The target is a winged helix-turn-helix domain-containing protein from Pseudomonadota.

Target sequence: MNTRLHLARARRAWPILVRAAARRSPLTYGELTAKMGLHWRAAGWFLGVIQRHCAASGEPRLQAFAVNKQTRRPGKGYAGKRGARAHEKELDRVRAHRWSKKAPF

Starting minibinder sequence: DEFMEIQKEITEEIKKIARKLGGELVAQPAVWINLDTGEAYFAFVYRKNGKQFVSIVDKNGKVLKSKQIKPSKDKYKLESKAYDFLEEFLKSQ

Here is the predicted structure of the unmutated complex.
């Protein structure tokens, strides 16, 4: 049951982030979670699922399109480099990648 | 929708636990799960006799830790306090 929850949340977040990438417009954690009816503190739990998938599959870090409101960069749980230049490079990789709108997990 | 169904199931179970503690759930529960091990904890705020408490339970519903908190009507703030308590608990493990 509990593993199912984080997977279900990650599956719901996946198309939202794919659309954010297509629009070239990252979402804050608050904006992402608000679209899902969740408190912003919930983001790290389900974004970890997406992060794990992308690392295992060799795909760009889709979760790079979820950012902190003040810094406009990913938070502490992000596996990639958090410097602005590194983040911009990752956003470019995500935008260039062909994504399924439906989560692959 | 699987997401909505699972969320409702967890919330109903937490409501039952809050009632067994003599109170009523007042905000959406905070959930943590280790995806590798299946270990899970739930933090939730309930009201009892005009006071508010935050508790942590495991996946079996066993109450592991509780504390009294300053009352609030702001459900978003109460959910934040549940996350705070959950994070404190996890760091102490």
């Amino acid at each position: 049951m509990n593993t199912r929850l984080h997977l279900a949340r990650a599956r719901r977040a996946w198309p939202i982030l794919v659309r954010a990438a297509a629009r070239r417009s990252p979402l804050t954690y608050g904006e992402l979670t608000a679209k899902m009816g969740l408190h912003w503190r919930a983001a790290g739990w389900f974004l970890g699922v997406i992060q794990r998938h992308c690392a295992a599959s060799g795909e760009p870090r889709l979760q790079a399109f979820a950012v902190n409101k003040q810094t406009r960069r990913p938070g502490k749980g992000y596996a990639g480099k958090r410097g602005a230049r590194a983040h911009e490079k990752e956003l470019d990789r995500v935008r260039a990648h062909r994504w399924s709108k439906k989560a692959p997990f | 929708d699987e997401f909505m169904e699972i969320q409702k199931e967890i919330t109903e179970e937490i409501k039952k636990i809050a009632r067994k503690l003599g109170g009523e759930l007042v905000a959406q529960p905070a959930v943590w799960i280790n995806l590798d091990t299946g270990e899970a904890y739930f933090a939730f705020v309930y009201r009892k006799n005009g006071k508010q408490f935050v508790s942590i339970v495991d996946k079996n519903g066993k109450v592991l830790k509780s504390k009294q908190i300053k009352p609030s009507k702001d459900k978003y703030k109460l959910e934040s306090k549940a996350y705070d308590f959950l994070e404190e608990f996890l760091k102490s493990q």

All structures and binding changes here are computational predictions, not experimental observations.

Is the starting design improved by L35V+Y76W+Y83R? Its Leu35 sits in a loop and Tyr76 and Tyr83 in helix 2, but it has no reliable placement on the target, so their contacts are unknown.

It appears not; predicted binding worsens. The variant cannot be placed reliably either, so contacts offer no explanation. The start remains the incumbent, the best design so far.

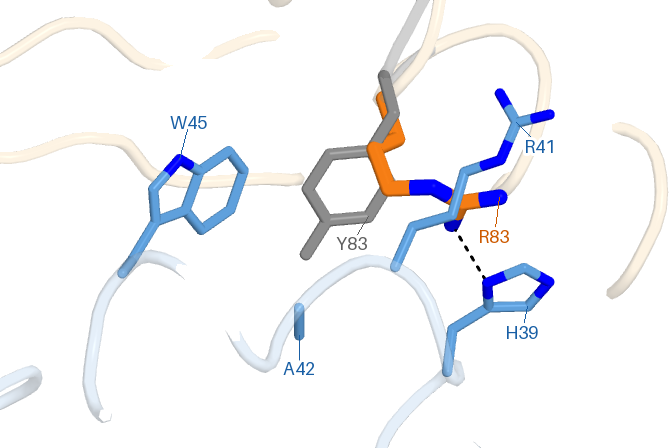
Y83R is shown near target His39, Arg41, Ala42 and Trp45, with the old side chain gray, the new one orange and target residues blue. Here and below, any dashes link polar atoms that lie close in one sampled model; the discussion ignores those that don't recur across predictions.

Does W32L+E79H+Y83W retain, exceed or fall short of the incumbent's binding? It replaces binder Trp32 in strand 1 and Glu79 and Tyr83 in helix 2, all without known partners.

It is predicted to fall short. With the docking still uncertain, the cause is unclear.

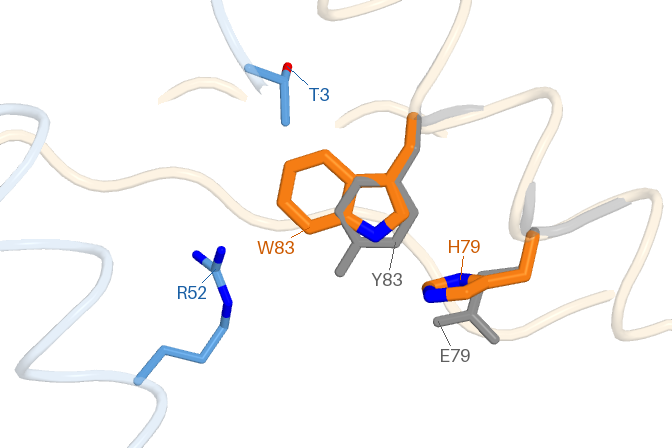
Y83W and E79H are shown with target Thr3 and Arg52, the old binder laid onto the new pose.

Is it correct to say that I6E outperforms the incumbent? Binder Ile6 lies in helix 1, its contacts likewise undefined.

Yes, by a wide predicted margin, and this variant becomes the incumbent. The complex now has a well-defined arrangement, in which binder Glu6 hydrogen-bonds to target Asn2, rests against Arg4 and Ala8, and forms a salt bridge with Arg4. In this sequence, the carboxylate probably helps locate helix 1 on the target's N-terminal segment.

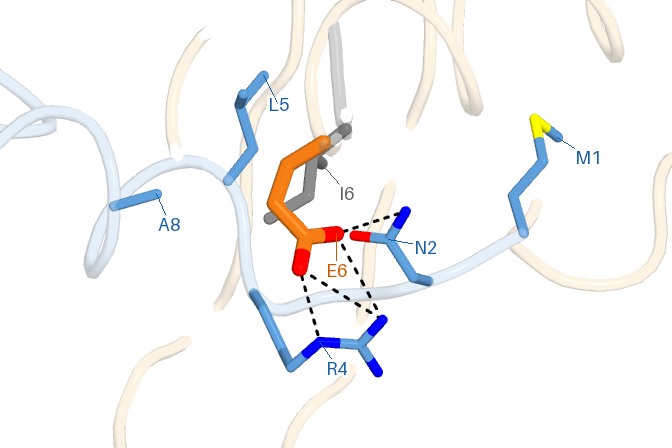
I6E is shown with target Asn2, Arg4, Leu5 and Ala8.

With F3D, is binding tightened or loosened? Binder Phe3, in helix 1, lies against target Arg9, Arg12, Met36 and Leu38.

Loosened, by the look of the model. Binder Asp3 touches target Ala8, Arg9 and Arg12 and pairs its charge with Arg12, but no longer reaches Met36 or Leu38. Neighbouring contacts shift too. The salt bridge apparently does not repay the loss of the ring's hydrophobic packing.

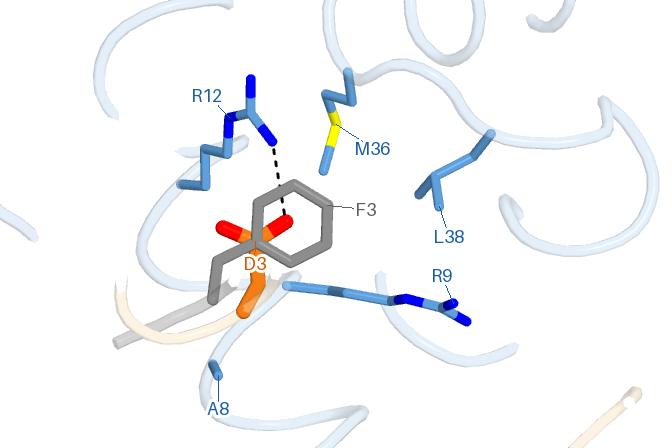
F3D is shown with target Arg9, Arg12, Met36 and Leu38.

What's the verdict on E6I+D84G+L90I? Binder Glu6 holds target Asn2 and Arg4; in helix 2, Asp84 forms a salt bridge with target Arg41 and Leu90 grazes target Trp45.

Unfavourable, with much weaker predicted binding and no dependable docking. Two salt-bridging side chains go at once, and glycine may destabilize the helix, so no single edit can be blamed.

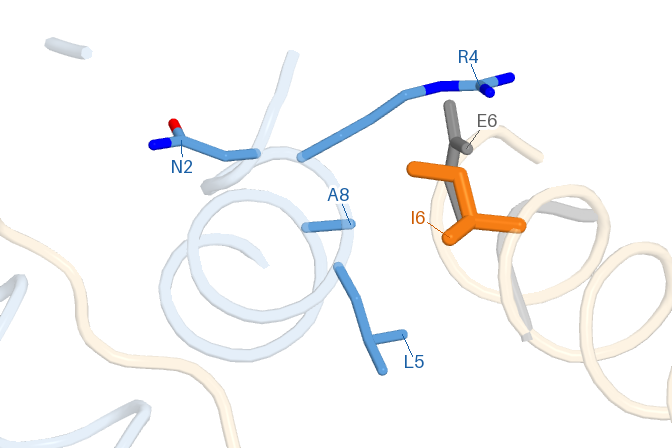
E6I is shown with target Asn2, Arg4, Leu5 and Ala8.

True or false: E6D+V31Y+K59F strengthens binding? Besides Glu6, the partner of target Asn2 and Arg4, this step changes strand 1's Val31, which contacts target Leu5 and His6, and loop residue Lys59, whose backbone bonds to that of target Met1.

False; computed binding gets far weaker, and the placement becomes uncertain. Aspartate may be too short to copy glutamate's contacts, or the added rings may crowd the target's N-terminal segment.

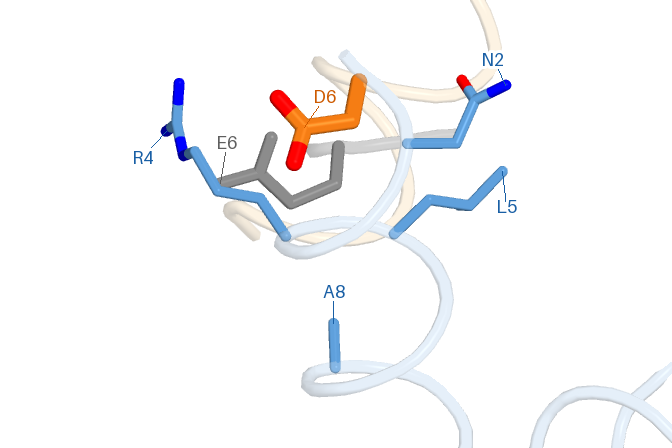
E6D is shown with target Asn2, Arg4, Leu5 and Ala8.

Is the binder improved by E6L+L78A+E79M? Its Glu6 engages target Asn2 and Arg4, while in helix 2 Leu78 has no lasting target contact and Glu79 leans on target His39.

It appears not; predicted binding worsens sharply, leaving no trustworthy complex. Losing Glu6's polar contacts without compensation is a plausible cause, though either helix 2 edit could contribute.

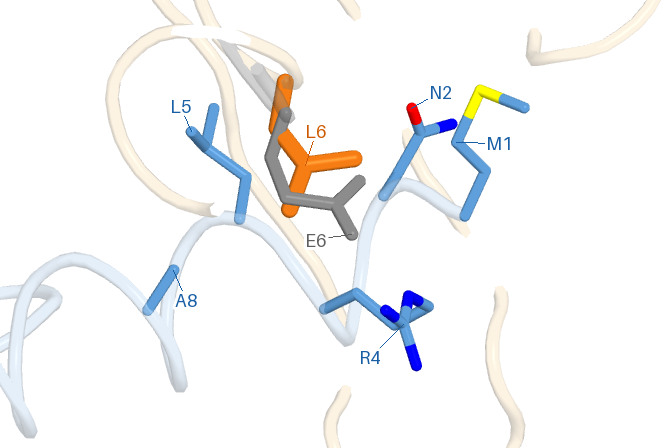
E6L is shown with target Met1, Asn2, Arg4 and Leu5.

Does E9M+E13Q+K59N retain, exceed or fall short of the incumbent's binding? In helix 1, binder Glu9 bonds to target Asn2 and Arg4, and Glu13 touches target Met1, the backbone partner of binder Lys59.

It falls short in the prediction. Binder Gln13 and Asn59 preserve the contacts with target Met1, but Met9 only brushes target Asn2. The lost hydrogen bond and salt bridge at position 9 may matter, as may the loss of binder Val31's backbone bond to target His6.

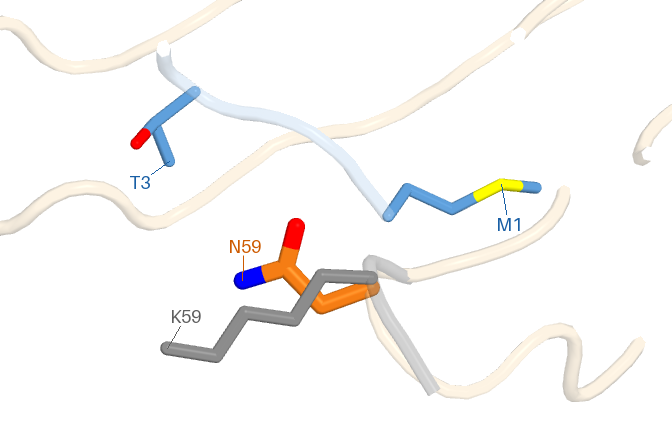
K59N is shown with target Met1 and Thr3.

Is it correct to say that F3D+Y76N+S80D outperforms the incumbent? Binder Phe3 covers target Arg9, Arg12, Met36 and Leu38. In helix 2, Tyr76 lies against target His39 and Trp40 and bonds to the latter's backbone, while Ser80 hydrogen-bonds to target His39.

No; it is predicted to underperform badly and has no settled position. F3D is already costly alone, and asparagine at 76 probably lacks tyrosine's reach and packing surface.

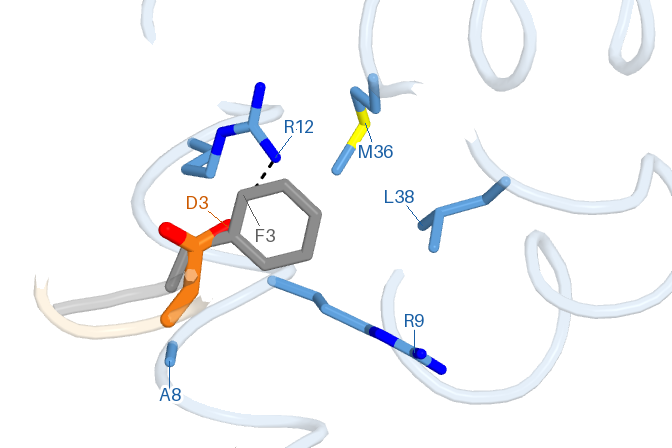
F3D is shown with target Ala8, Arg9, Arg12, Met36 and Leu38.

With F3E+E39Q+S80D, is binding tightened or loosened? Binder Phe3 meets target Arg9, Arg12, Met36 and Leu38, Ser80 bonds to target His39, and strand 2's Glu39 has no consistent partner.

Tightened, according to the model, and all three edits carry forward. Binder Glu3 forms salt bridges with target Arg9 and Arg12, Asp80 gains a salt bridge and a backbone hydrogen bond with target Arg41, and Gln39 stays uninvolved. Matching acids to two basic patches likely helps, although the contributions cannot be separated.

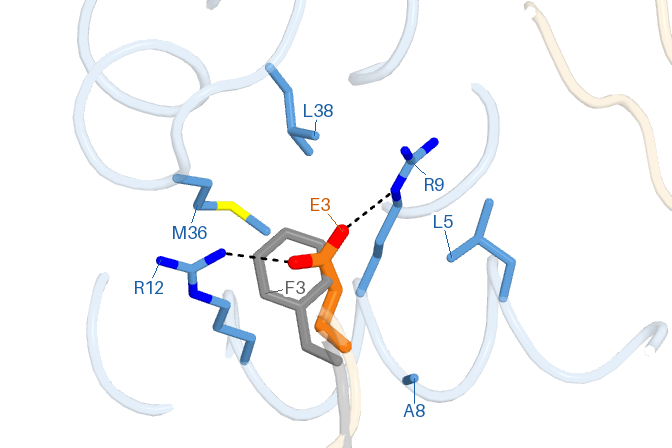
F3E is shown with target Ala8, Arg9, Arg12, Met36 and Leu38.

What's the verdict on E13F+I33L+Y83N? Binder Glu13 now bonds to the backbone of target Met1, strand 1's Ile33 fits against target Thr3, Leu5 and His6, and Tyr83 spans target His39, Arg41, Ala42 and Trp45.

Strongly unfavourable in the prediction, with no credible docking left. Asparagine probably cannot cover the surface that the ring does, but the lost hydrogen bonding at 13 and altered branching at 33 may also hurt.

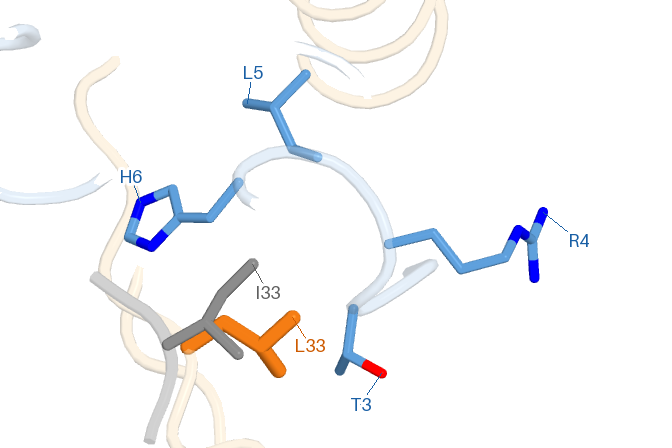
I33L is shown with target Thr3, Leu5 and His6, the variant laid onto the earlier design's pose.

True or false: V31I+F42Y+Y76D strengthens binding? Binder Val31 contacts target Leu5 and His6, strand 2's Phe42 rests on target Met1, and Tyr76 holds target His39 and Trp40.

False; expected binding gets much weaker, and the model cannot place the binder with confidence. Removing Tyr76's ring and hydroxyl is a reasonable suspect, but this step does not isolate it.

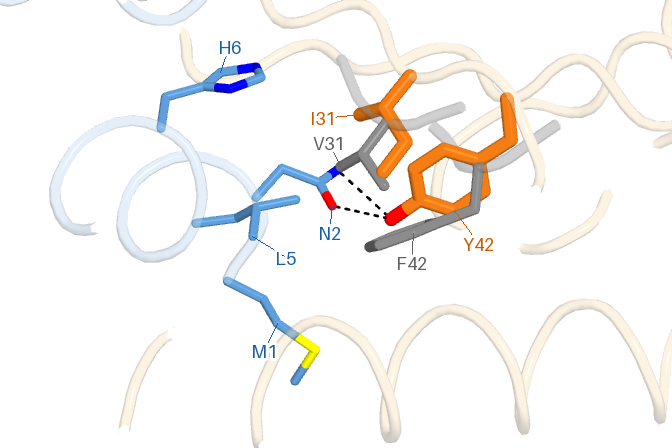
V31I and F42Y are shown with target Met1, Asn2, Leu5 and His6.

Is the binder improved by E3D+E6I+F42Y? Its Glu3 pairs with target Arg9 and Arg12, Glu6 bonds to target Asn2 and Arg4, and Phe42 touches target Met1.

It appears so; predicted binding improves, making this the incumbent. Binder Asp3 keeps the salt bridge to target Arg12 but not Arg9. Binder Ile6 trades polar bonds for packing against target Asn2, Arg4 and Leu5, while Tyr42 stays on target Met1 and adds a hydrogen bond to the backbone of Asn2. That bond, with the acids acquired earlier, may make Glu6 dispensable, though no edit can be credited alone.

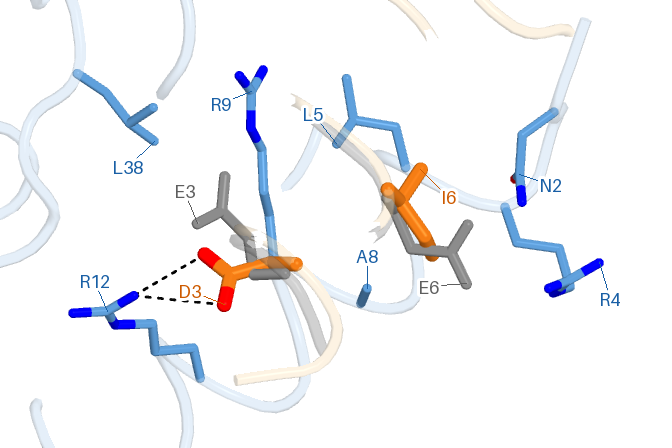
E3D and E6I are shown with target Asn2, Arg4, Leu5, Arg9 and Arg12.

Does E9M+Y42L+E87K retain, exceed or fall short of the incumbent's binding? Binder Glu9 and Tyr42 both hydrogen-bond to target Asn2, and helix 2's Glu87 forms a salt bridge with target Arg41.

It falls far short in the calculation, and the complex loses definition. Neither methionine nor leucine can replace those hydrogen bonds, and lysine may be repelled by the target's Arg41.

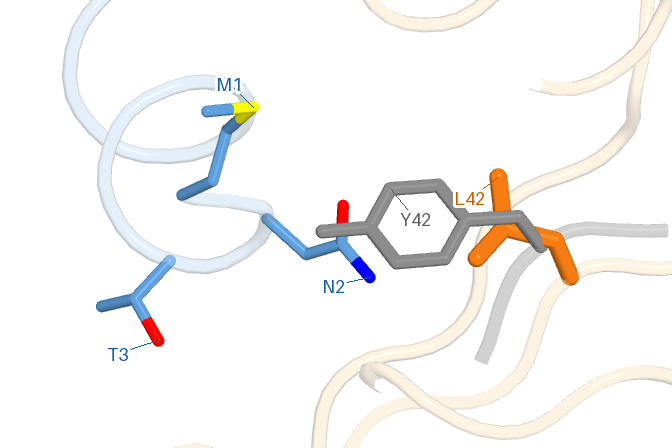
Y42L is shown with target Met1, Asn2 and Thr3.

Is it correct to say that E9M+L35S+Y83F outperforms the incumbent? Binder Glu9 bonds to target Asn2, Leu35 nestles against target Val49 and Arg52, and Tyr83 covers target His39, Arg41, Ala42 and Trp45.

No; it is predicted to underperform. Binder Phe83 keeps tyrosine's packing partners, but Met9 only skims target Asn2, and Ser35 exchanges its packing for a hydrogen bond to target Arg52. The contacts therefore point tentatively to positions 9 and 35.

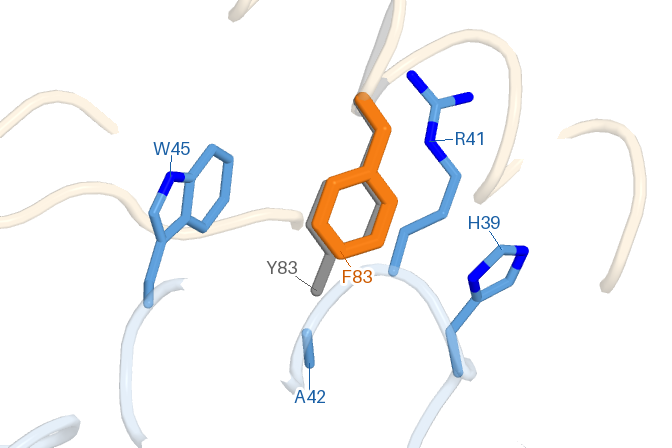
Y83F is shown with target His39, Arg41, Ala42 and Trp45.

With Y83A, is binding tightened or loosened? The binder's Tyr83 still lies across target His39, Arg41, Ala42 and Trp45.

Greatly loosened, by the look of the prediction, and no reliable placement survives. This lone edit shows that the position matters in the model, most likely because a methyl group cannot fill the space left by the ring.

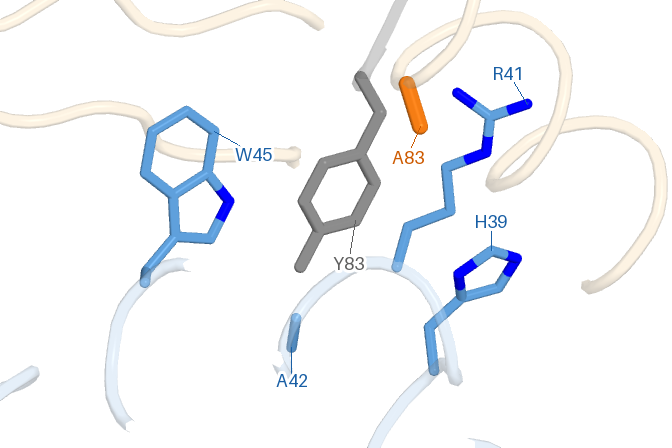
Y83A is shown with target His39, Arg41, Ala42 and Trp45.

Which design is best overall?

It is the incumbent produced by E3D+E6I+F42Y, which docks confidently and is predicted to bind far better than the start. Its net edits are F3D+E39Q+F42Y+S80D, with position 6 back at isoleucine.

Final sequence: DEDMEIQKEITEEIKKIARKLGGELVAQPAVWINLDTGQAYYAFVYRKNGKQFVSIVDKNGKVLKSKQIKPSKDKYKLEDKAYDFLEEFLKSQ

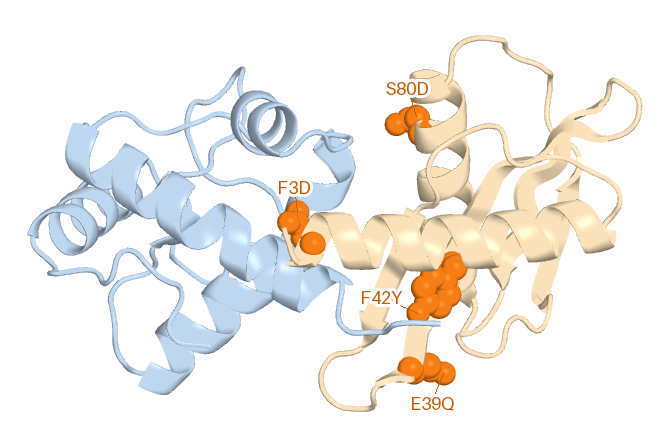
The whole final complex is shown with the target pale blue, the binder pale orange and side chains that differ from the start as orange spheres.

What does this target want from a binder?

The predictions favour acids facing its arginines: binder Glu2 at target Arg11, Asp3 at Arg12, Asp36 at Arg52, and Asp80, Asp84 and Glu87 around Arg41. Charge does not automatically replace packing, however, since an acid at binder position 3 comes out ahead only alongside other edits.

They also favour aromatic side chains on helix 2. Binder Tyr83, against the target's His39 to Trp45 stretch, has the clearest support, while Tyr76 is replaced only in combinations, all of which lose. At the target's N-terminal segment, the favoured design combines hydrophobic packing from binder Val31 and Ile33 with hydrogen bonds from Glu9 and Tyr42. Binder position 6 depends on context: glutamate establishes the interface at first, yet isoleucine serves in the final sequence.

Above all, the predictions argue against a small side chain at binder position 83. Less conclusively, because the edits come in groups, they discourage short polar residues at 76, methionine at 9, serine at 35, leucine at 42 and a positive charge at 87.